# Reshaping an antibody Fv against a DUF1491 family protein

The target was a DUF1491 family protein from Acetobacteraceae: MGARLKTGLWVRAVLRRISSDGTSAMVLKKGDEDAGAVLIVLTDRSGGTGVLREDGNGWARVDATDPAGVDAYLERQKKYDPDLWIIELEMRDVSQPIERTLGSRRLDLDEEA

The starting Fv, numbered sequentially along each chain, was: VH: QVQLVQSGAEVKKPGASVKVSCKASGYSISIYYIHWVRQAPGQGLEWMGWIDASDGETNYAQKVQGRVTMTADTSTSTAYMDLRSLRSDDTAVYYCARSLDKTLMYVWGQGTTVTVSS VL: DIVMTQTPLSLSVTPGQPASISCKSSQSLVDSDGDDALYWYLQKPGQPPQLLIYEADLRASGVPDRFSGSGSGTDFTLKISRVEAEDVGIYYCMQSLEVPFTFGQGTKVEIK

Structure prediction before any mutation:
Amino acid sequence: MGARLKTGLWVRAVLRRISSDGTSAMVLKKGDEDAGAVLIVLTDRSGGTGVLREDGNGWARVDATDPAGVDAYLERQKKYDPDLWIIELEMRDVSQPIERTLGSRRLDLDEEA
Amino acid sequence: QVQLVQSGAEVKKPGASVKVSCKASGYSISIYYIHWVRQAPGQGLEWMGWIDASDGETNYAQKVQGRVTMTADTSTSTAYMDLRSLRSDDTAVYYCARSLDKTLMYVWGQGTTVTVSS
Amino acid sequence: DIVMTQTPLSLSVTPGQPASISCKSSQSLVDSDGDDALYWYLQKPGQPPQLLIYEADLRASGVPDRFSGSGSGTDFTLKISRVEAEDVGIYYCMQSLEVPFTFGQGTKVEIK
Repeated sequence: MGARLKTGLWVRAVLRRISSDGTSAMVLKKGDEDAGAVLIVLTDRSGGTGVLREDGNGWARVDATDPAGVDAYLERQKKYDPDLWIIELEMRDVSQPIERTLGSRRLDLDEEA
Repeated sequence: QVQLVQSGAEVKKPGASVKVSCKASGYSISIYYIHWVRQAPGQGLEWMGWIDASDGETNYAQKVQGRVTMTADTSTSTAYMDLRSLRSDDTAVYYCARSLDKTLMYVWGQGTTVTVSS
Repeated sequence: DIVMTQTPLSLSVTPGQPASISCKSSQSLVDSDGDDALYWYLQKPGQPPQLLIYEADLRASGVPDRFSGSGSGTDFTLKISRVEAEDVGIYYCMQSLEVPFTFGQGTKVEIK
């Protein structure tokens, strides 16, 4: 279990890193600056969608891959956790992995490699 | 892919009311705020208020307080703006826009022209 | 209400040249998180407004990097490093610190 950056700092780092590689990133909903959890909404120009949630040592894809399913998931998560950050990543293709580019919120992920 | 589709143009007389609809195409509005922003001919943008579609909470600009009612019908994924006691200076294009938080108006409808004339 | 004042109200720009638009608020736009509640929108001819910049300096998804926002507190700037034909339209700043949200008067950008 590693130390975590304050969520606002981590989000800003991701926005800069992701933007430099041709993927667009945007904060759709700001959450708690210190300890807010983060959801990543994935979109592409072909209408693809997805969601990543935090999962221990990284990111897990939520089993919600169409717009209605994504909206239902976001509805439940917003009600459960009002301190939640929601970040949009516009990708070339949502089926491609982005999890390694995002990196871990926990510093111990890279140590397991 | 994500769209807000608004109702068609309206022509009204002073003293009448108008109700503009804003429908989410292909998704639910239940997690969003829906904002209404208007633009008189040749003029800038004026924010009118928002409705939280999840619970019906509203916040109206003081200038239209008392004359406007914003509602949301989550079963049809449609938000409505009802403006009463119309005056000629209510002539404008009315836009809806959505946000996940209270502030970030990222997705906009195409606009609805409302003309108020005698 | 917070008053938003834009300058200039009109720009005529040679393609490929930079453009700069100023927005000043009647009070500080710094929120409780330390972020500036300042947004830039572009309204192209015949279209609804589209978001360019949020929180003073963050680009919305899909916005080209020739657009940049800067400033803090009461003084903000939108820059276009090289104006292109599709950048024509009216640019608005907006504040969301307090209800009612208020827009600047707009800056019309044209190609000469």

None of these antibodies was made or assayed, so every structure and effect on binding is a prediction.

## CDR-H1 and the light chain

The first variant, heavy Y32->F with light D31->Y, was predicted to be strongly deleterious. Heavy Y32 had only grazed target D71, while light D31 had formed a salt bridge with target K30. Losing that charge pair may have mattered, but no reliable binding mode emerged to confirm it.

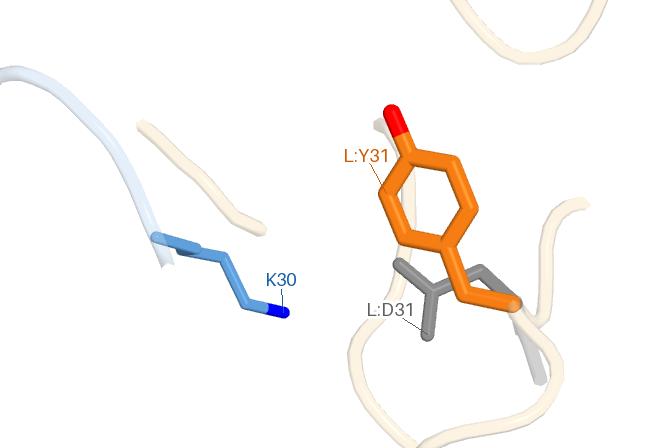
Light D31->Y beside target K30, with the old side chain gray, the new one orange and the target blue. Here and below, any dashes link polar atoms that lie close in one sampled model; the text follows the consensus of the predictions, so the two can differ.

Heavy S28->N with heavy Y32->K was expected to reduce affinity sharply. Both original residues had merely brushed target D71, and the variant could not be placed with confidence, so the contacts did not explain the loss.

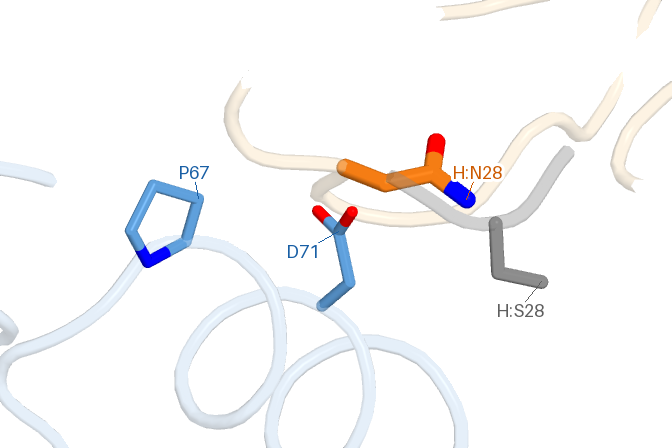
Heavy S28->N, overlaid on the parent pose, with target P67 and D71.

The calculation strongly disfavored light Y54->F with light S61->Y. Both original residues had rested against target M26, and light Y54 had also packed against target V27 and hydrogen-bonded to its backbone. Phenylalanine lacks the hydroxyl for that bond, and tyrosine is much bulkier than serine. With no dependable model of the variant, either change could have been responsible.

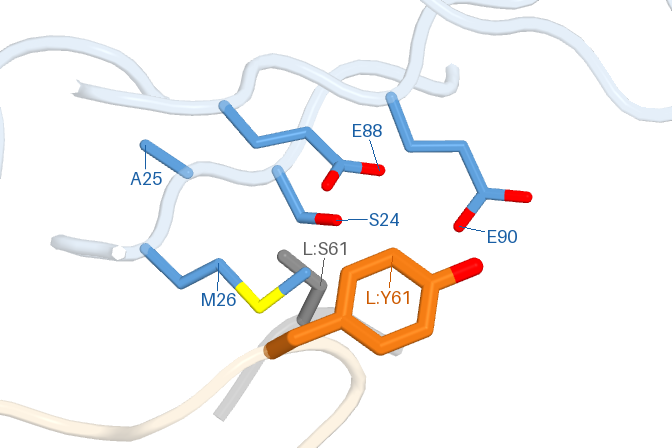
Light S61->Y near target S24, M26 and E88.

Heavy I31->Y with light D35->I was predicted to destabilize the complex. Heavy I31 had lain against L74 and E75 on a target helix. Tyrosine kept the backbone hydrogen bond to target K78, packed against target D71, E75 and K78, and hydrogen-bonded to D71. Light I35 touched target R12 but gave up the aspartate's salt bridges to R12 and K30. That loss may have outweighed the gains, even though light E55 picked up a bridge to target R12.

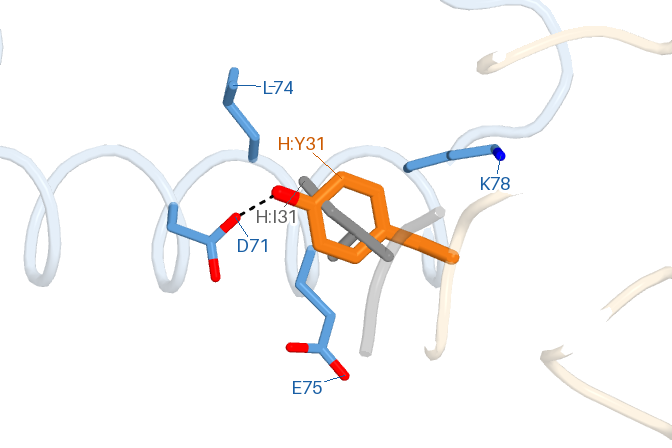
Heavy I31->Y with target D71, L74, E75 and K78.

## Around the target strand at M26 and L28

Pairing heavy Y106->V with light Y54->W was expected to reduce affinity greatly. The tyrosines had covered one target strand, heavy Y106 at M26 and L28 and light Y54 at M26 and V27. The new arrangement was uncertain, but valine has less reach, and tryptophan lacks the hydroxyl that could bond to the backbone of target V27.

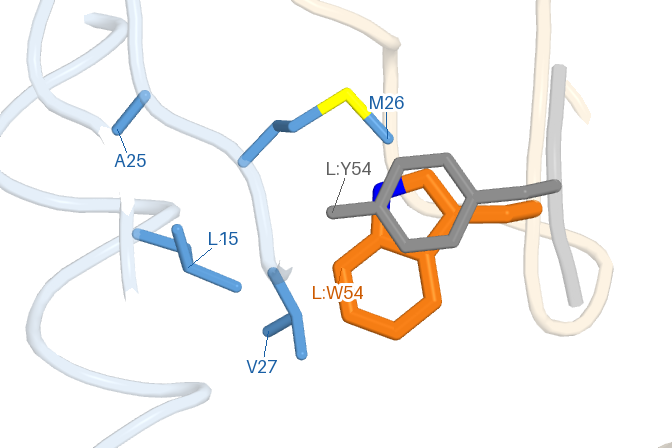
Light Y54->W with target L15, A25, M26 and V27.

Heavy I31->G with heavy L104->Y was predicted to stabilize the complex, and both substitutions entered the parent sequence. Tyrosine preserved the leucine's packing against target M26 and L28 and added a hydrogen bond to the L28 backbone. A ring tipped with a hydroxyl can suit an exposed strand, covering its greasy side chains while reaching its polar main chain.

Glycine surrendered the packing against target L74 and E75 but retained the backbone bond to K78. Nearby, heavy Y27 gained contact with target P67, and heavy S28 and Y32 settled against target D71, perhaps because the smaller residue let the loop sit closer. Neither substitution could be credited alone.

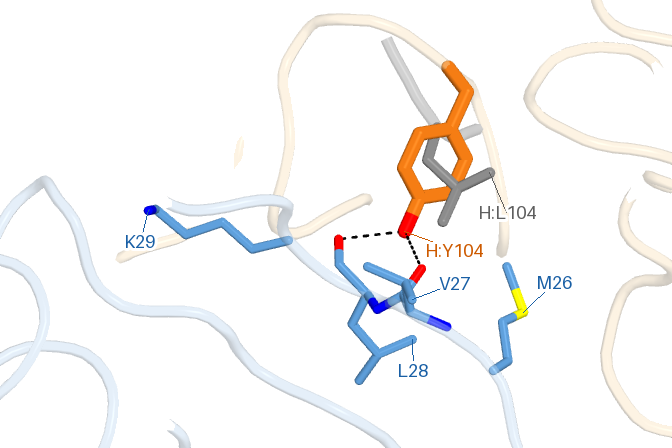
Heavy L104->Y alongside target M26, V27, L28 and K29.

On this new parent sequence, heavy Y32->F with heavy Y104->I was strongly disfavored by the calculation. Phenylalanine still leaned on target D71 but lost the tyrosine's hydrogen bond to it. Isoleucine scarcely reached the strand and made no bond to the backbone of target L28. Heavy S28 also lost its packing against target D71, and heavy Y106 lost its packing against target L28 and its bond to E88. The replaced tyrosines may therefore have helped position their neighbors.

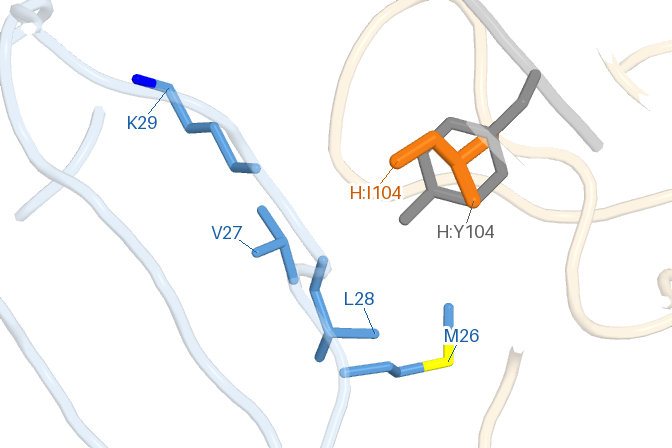
Heavy Y104->I alongside target M26, V27, L28 and K29.

## CDR-H2, CDR-H3 and their neighbors

A large drop in affinity was predicted for heavy S54->I with light S61->Y. Heavy S54 had hardly touched target E75, whereas light S61 hydrogen-bonded to target E88 in this parent. No trustworthy pose was found. Both variants carrying light Y61 fared badly, suggesting limited room there, though neither isolated it.

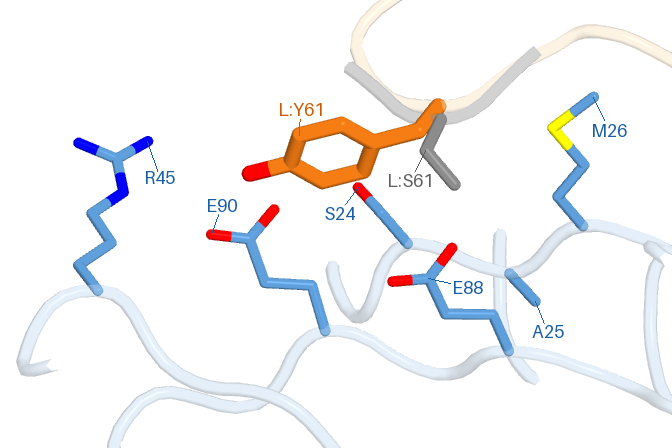
Light S61->Y among target S24, M26, R45, E88 and E90.

Heavy D101->Y with heavy Y106->F was predicted to destabilize the complex severely. Heavy D101 had only skimmed target L28, K29 and K30. Heavy Y106 had packed against target M26, L28 and E88 and made a hydrogen bond to E88 that phenylalanine cannot supply. That was a plausible cost, although the variant's placement remained unresolved.

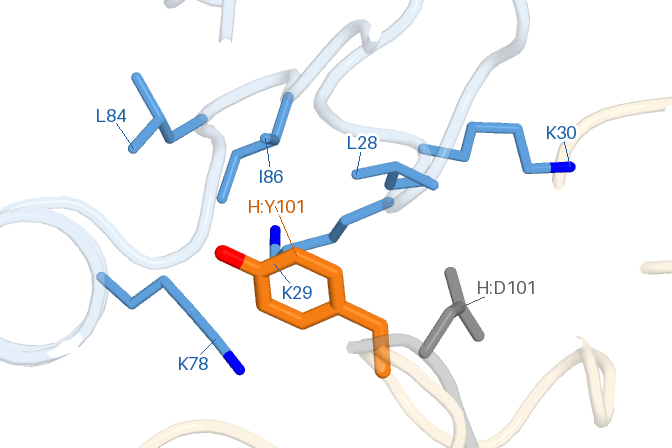
Heavy D101->Y, overlaid on the parent pose, near target L28, K29 and K30.

Combining heavy Y32->K with heavy D101->Y was expected to reduce affinity. The antibody adopted a different pose, in which heavy Y101 packed against target L28, a residue the aspartate had just brushed. Heavy K32 made only glancing contact with target T43, in place of the tyrosine's packing and hydrogen bond at target D71. Putting a positive charge near that acid had not produced a salt bridge.

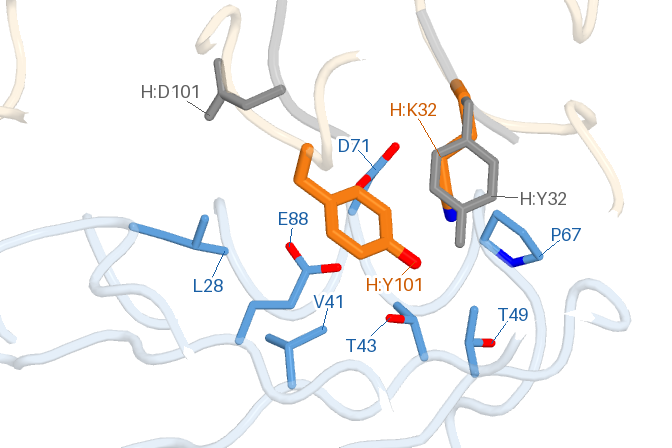
Heavy D101->Y and Y32->K near target L28, T43 and D71, with the parent overlaid on the new pose.

Heavy G31->T with heavy L100->R was predicted to be highly deleterious. Both original residues had bonded to target K78 through their backbones, and the leucine had nestled against target L28 and I86. Arginine would bring a charge to that hydrophobic patch, and threonine might crowd the helix, but there was no credible pose to check either idea against.

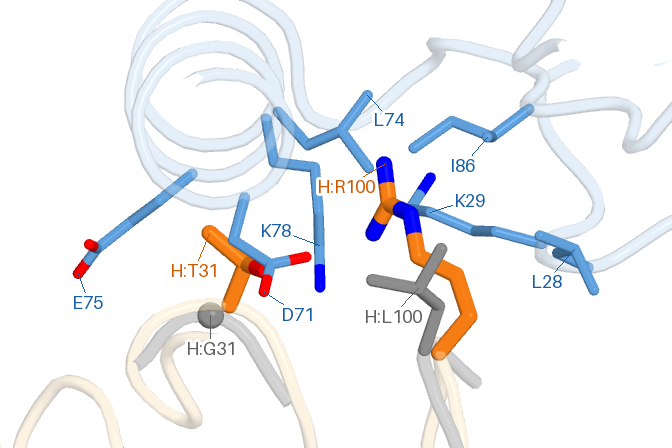
Heavy L100->R and G31->T, overlaid on the parent pose, near target L28, L74, K78 and I86.

The calculation heavily disfavored heavy S54->F with heavy R98->V. Heavy S54 had been at the fringe near target E75, while heavy R98 had formed a salt bridge with target D71. Removing that bridge was a possible cause, though the variant could not be positioned reliably.

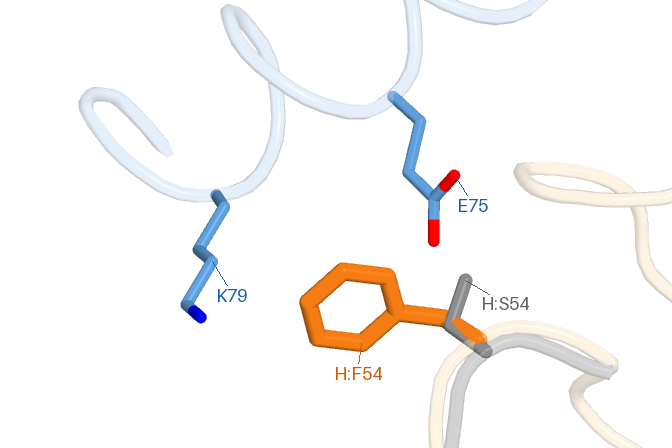
Heavy S54->F, overlaid on the parent pose, with target E75 and K79.

Heavy S54->N with light Y54->V was expected to reduce affinity substantially. Asparagine, like serine, stayed peripheral, grazing target E75 and K79. Valine still touched target M26 but lost the packing and backbone hydrogen bond at V27. New contacts from light L51 to target M26 and light L58 to target L15 apparently did not compensate. Every variant replacing light Y54 fared poorly, though always with a second substitution.

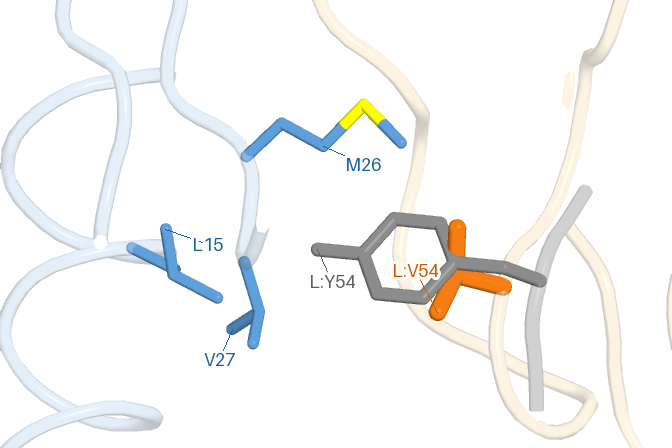
Light Y54->V with target L15, M26 and V27.

## The target loop at K30 and E33

Heavy D101->E with light D35->Y was predicted to be beneficial, and both substitutions joined the parent sequence. Glutamate, one methylene longer, turned a marginal contact into packing against target K29 and a hydrogen bond to the K30 backbone. Light D35 had formed a salt bridge with target K30 but sat near the like charge of target E33. Tyrosine packed against both and hydrogen-bonded to E33.

Light E55 also gained packing against target K30, while light D31 and D33 lost their salt bridges to it. Better reach and less repulsion may together have outweighed the lost charge pairs.

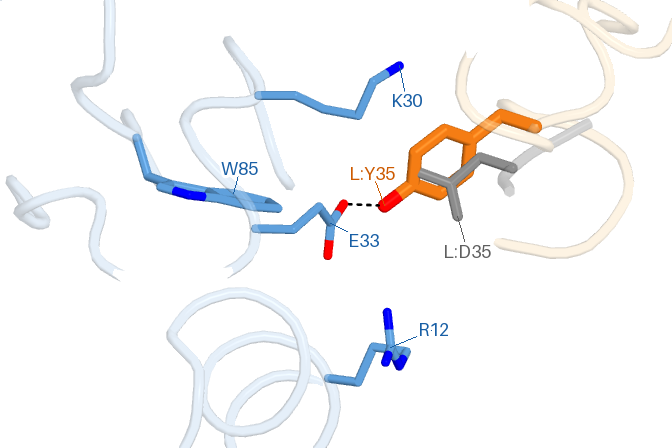
Light D35->Y with target R12, K30, E33 and W85.

## The whole interface

The best design carried heavy I31->G, D101->E and L104->Y, plus light D35->Y. The calculation strongly favored it over the start, with moderate confidence in its modelled interface.

Its sequence was: VH: QVQLVQSGAEVKKPGASVKVSCKASGYSISGYYIHWVRQAPGQGLEWMGWIDASDGETNYAQKVQGRVTMTADTSTSTAYMDLRSLRSDDTAVYYCARSLEKTYMYVWGQGTTVTVSS VL: DIVMTQTPLSLSVTPGQPASISCKSSQSLVDSDGYDALYWYLQKPGQPPQLLIYEADLRASGVPDRFSGSGSGTDFTLKISRVEAEDVGIYYCMQSLEVPFTFGQGTKVEIK

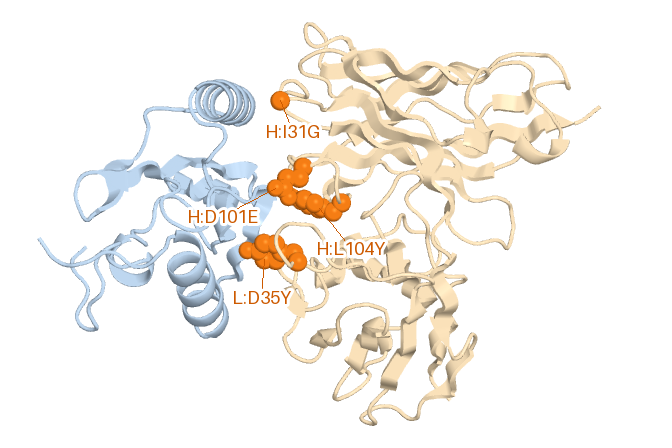
The final complex, with the target pale blue, the antibody pale orange and side chains that differ from the start as orange spheres.

Along the target strand from M26 to L28, the predictions favored tyrosines that both packed and hydrogen-bonded. Light Y54 and heavy Y104 reached the target backbone, and heavy Y106 reached target E88. Beside them, the favored design kept hydrophobic heavy L100 against target L28 and I86, and small, polar light S61 at target E88.

At the target helix, the predictions favored glycine at heavy 31, with heavy Y32 and positively charged heavy R98 engaging target D71. Around target K29, K30 and E33, they favored the longer acid at heavy 101 and a neutral tyrosine at light 35, with light E55 retaining its salt bridge.

They disfavored variants that replaced the interface tyrosines, even with phenylalanine, or that charged heavy 100, neutralized heavy 98 or put a large ring at light 61. No variant enlarging heavy S54 helped. Because all substitutions came in pairs, these preferences for individual positions remained inferences.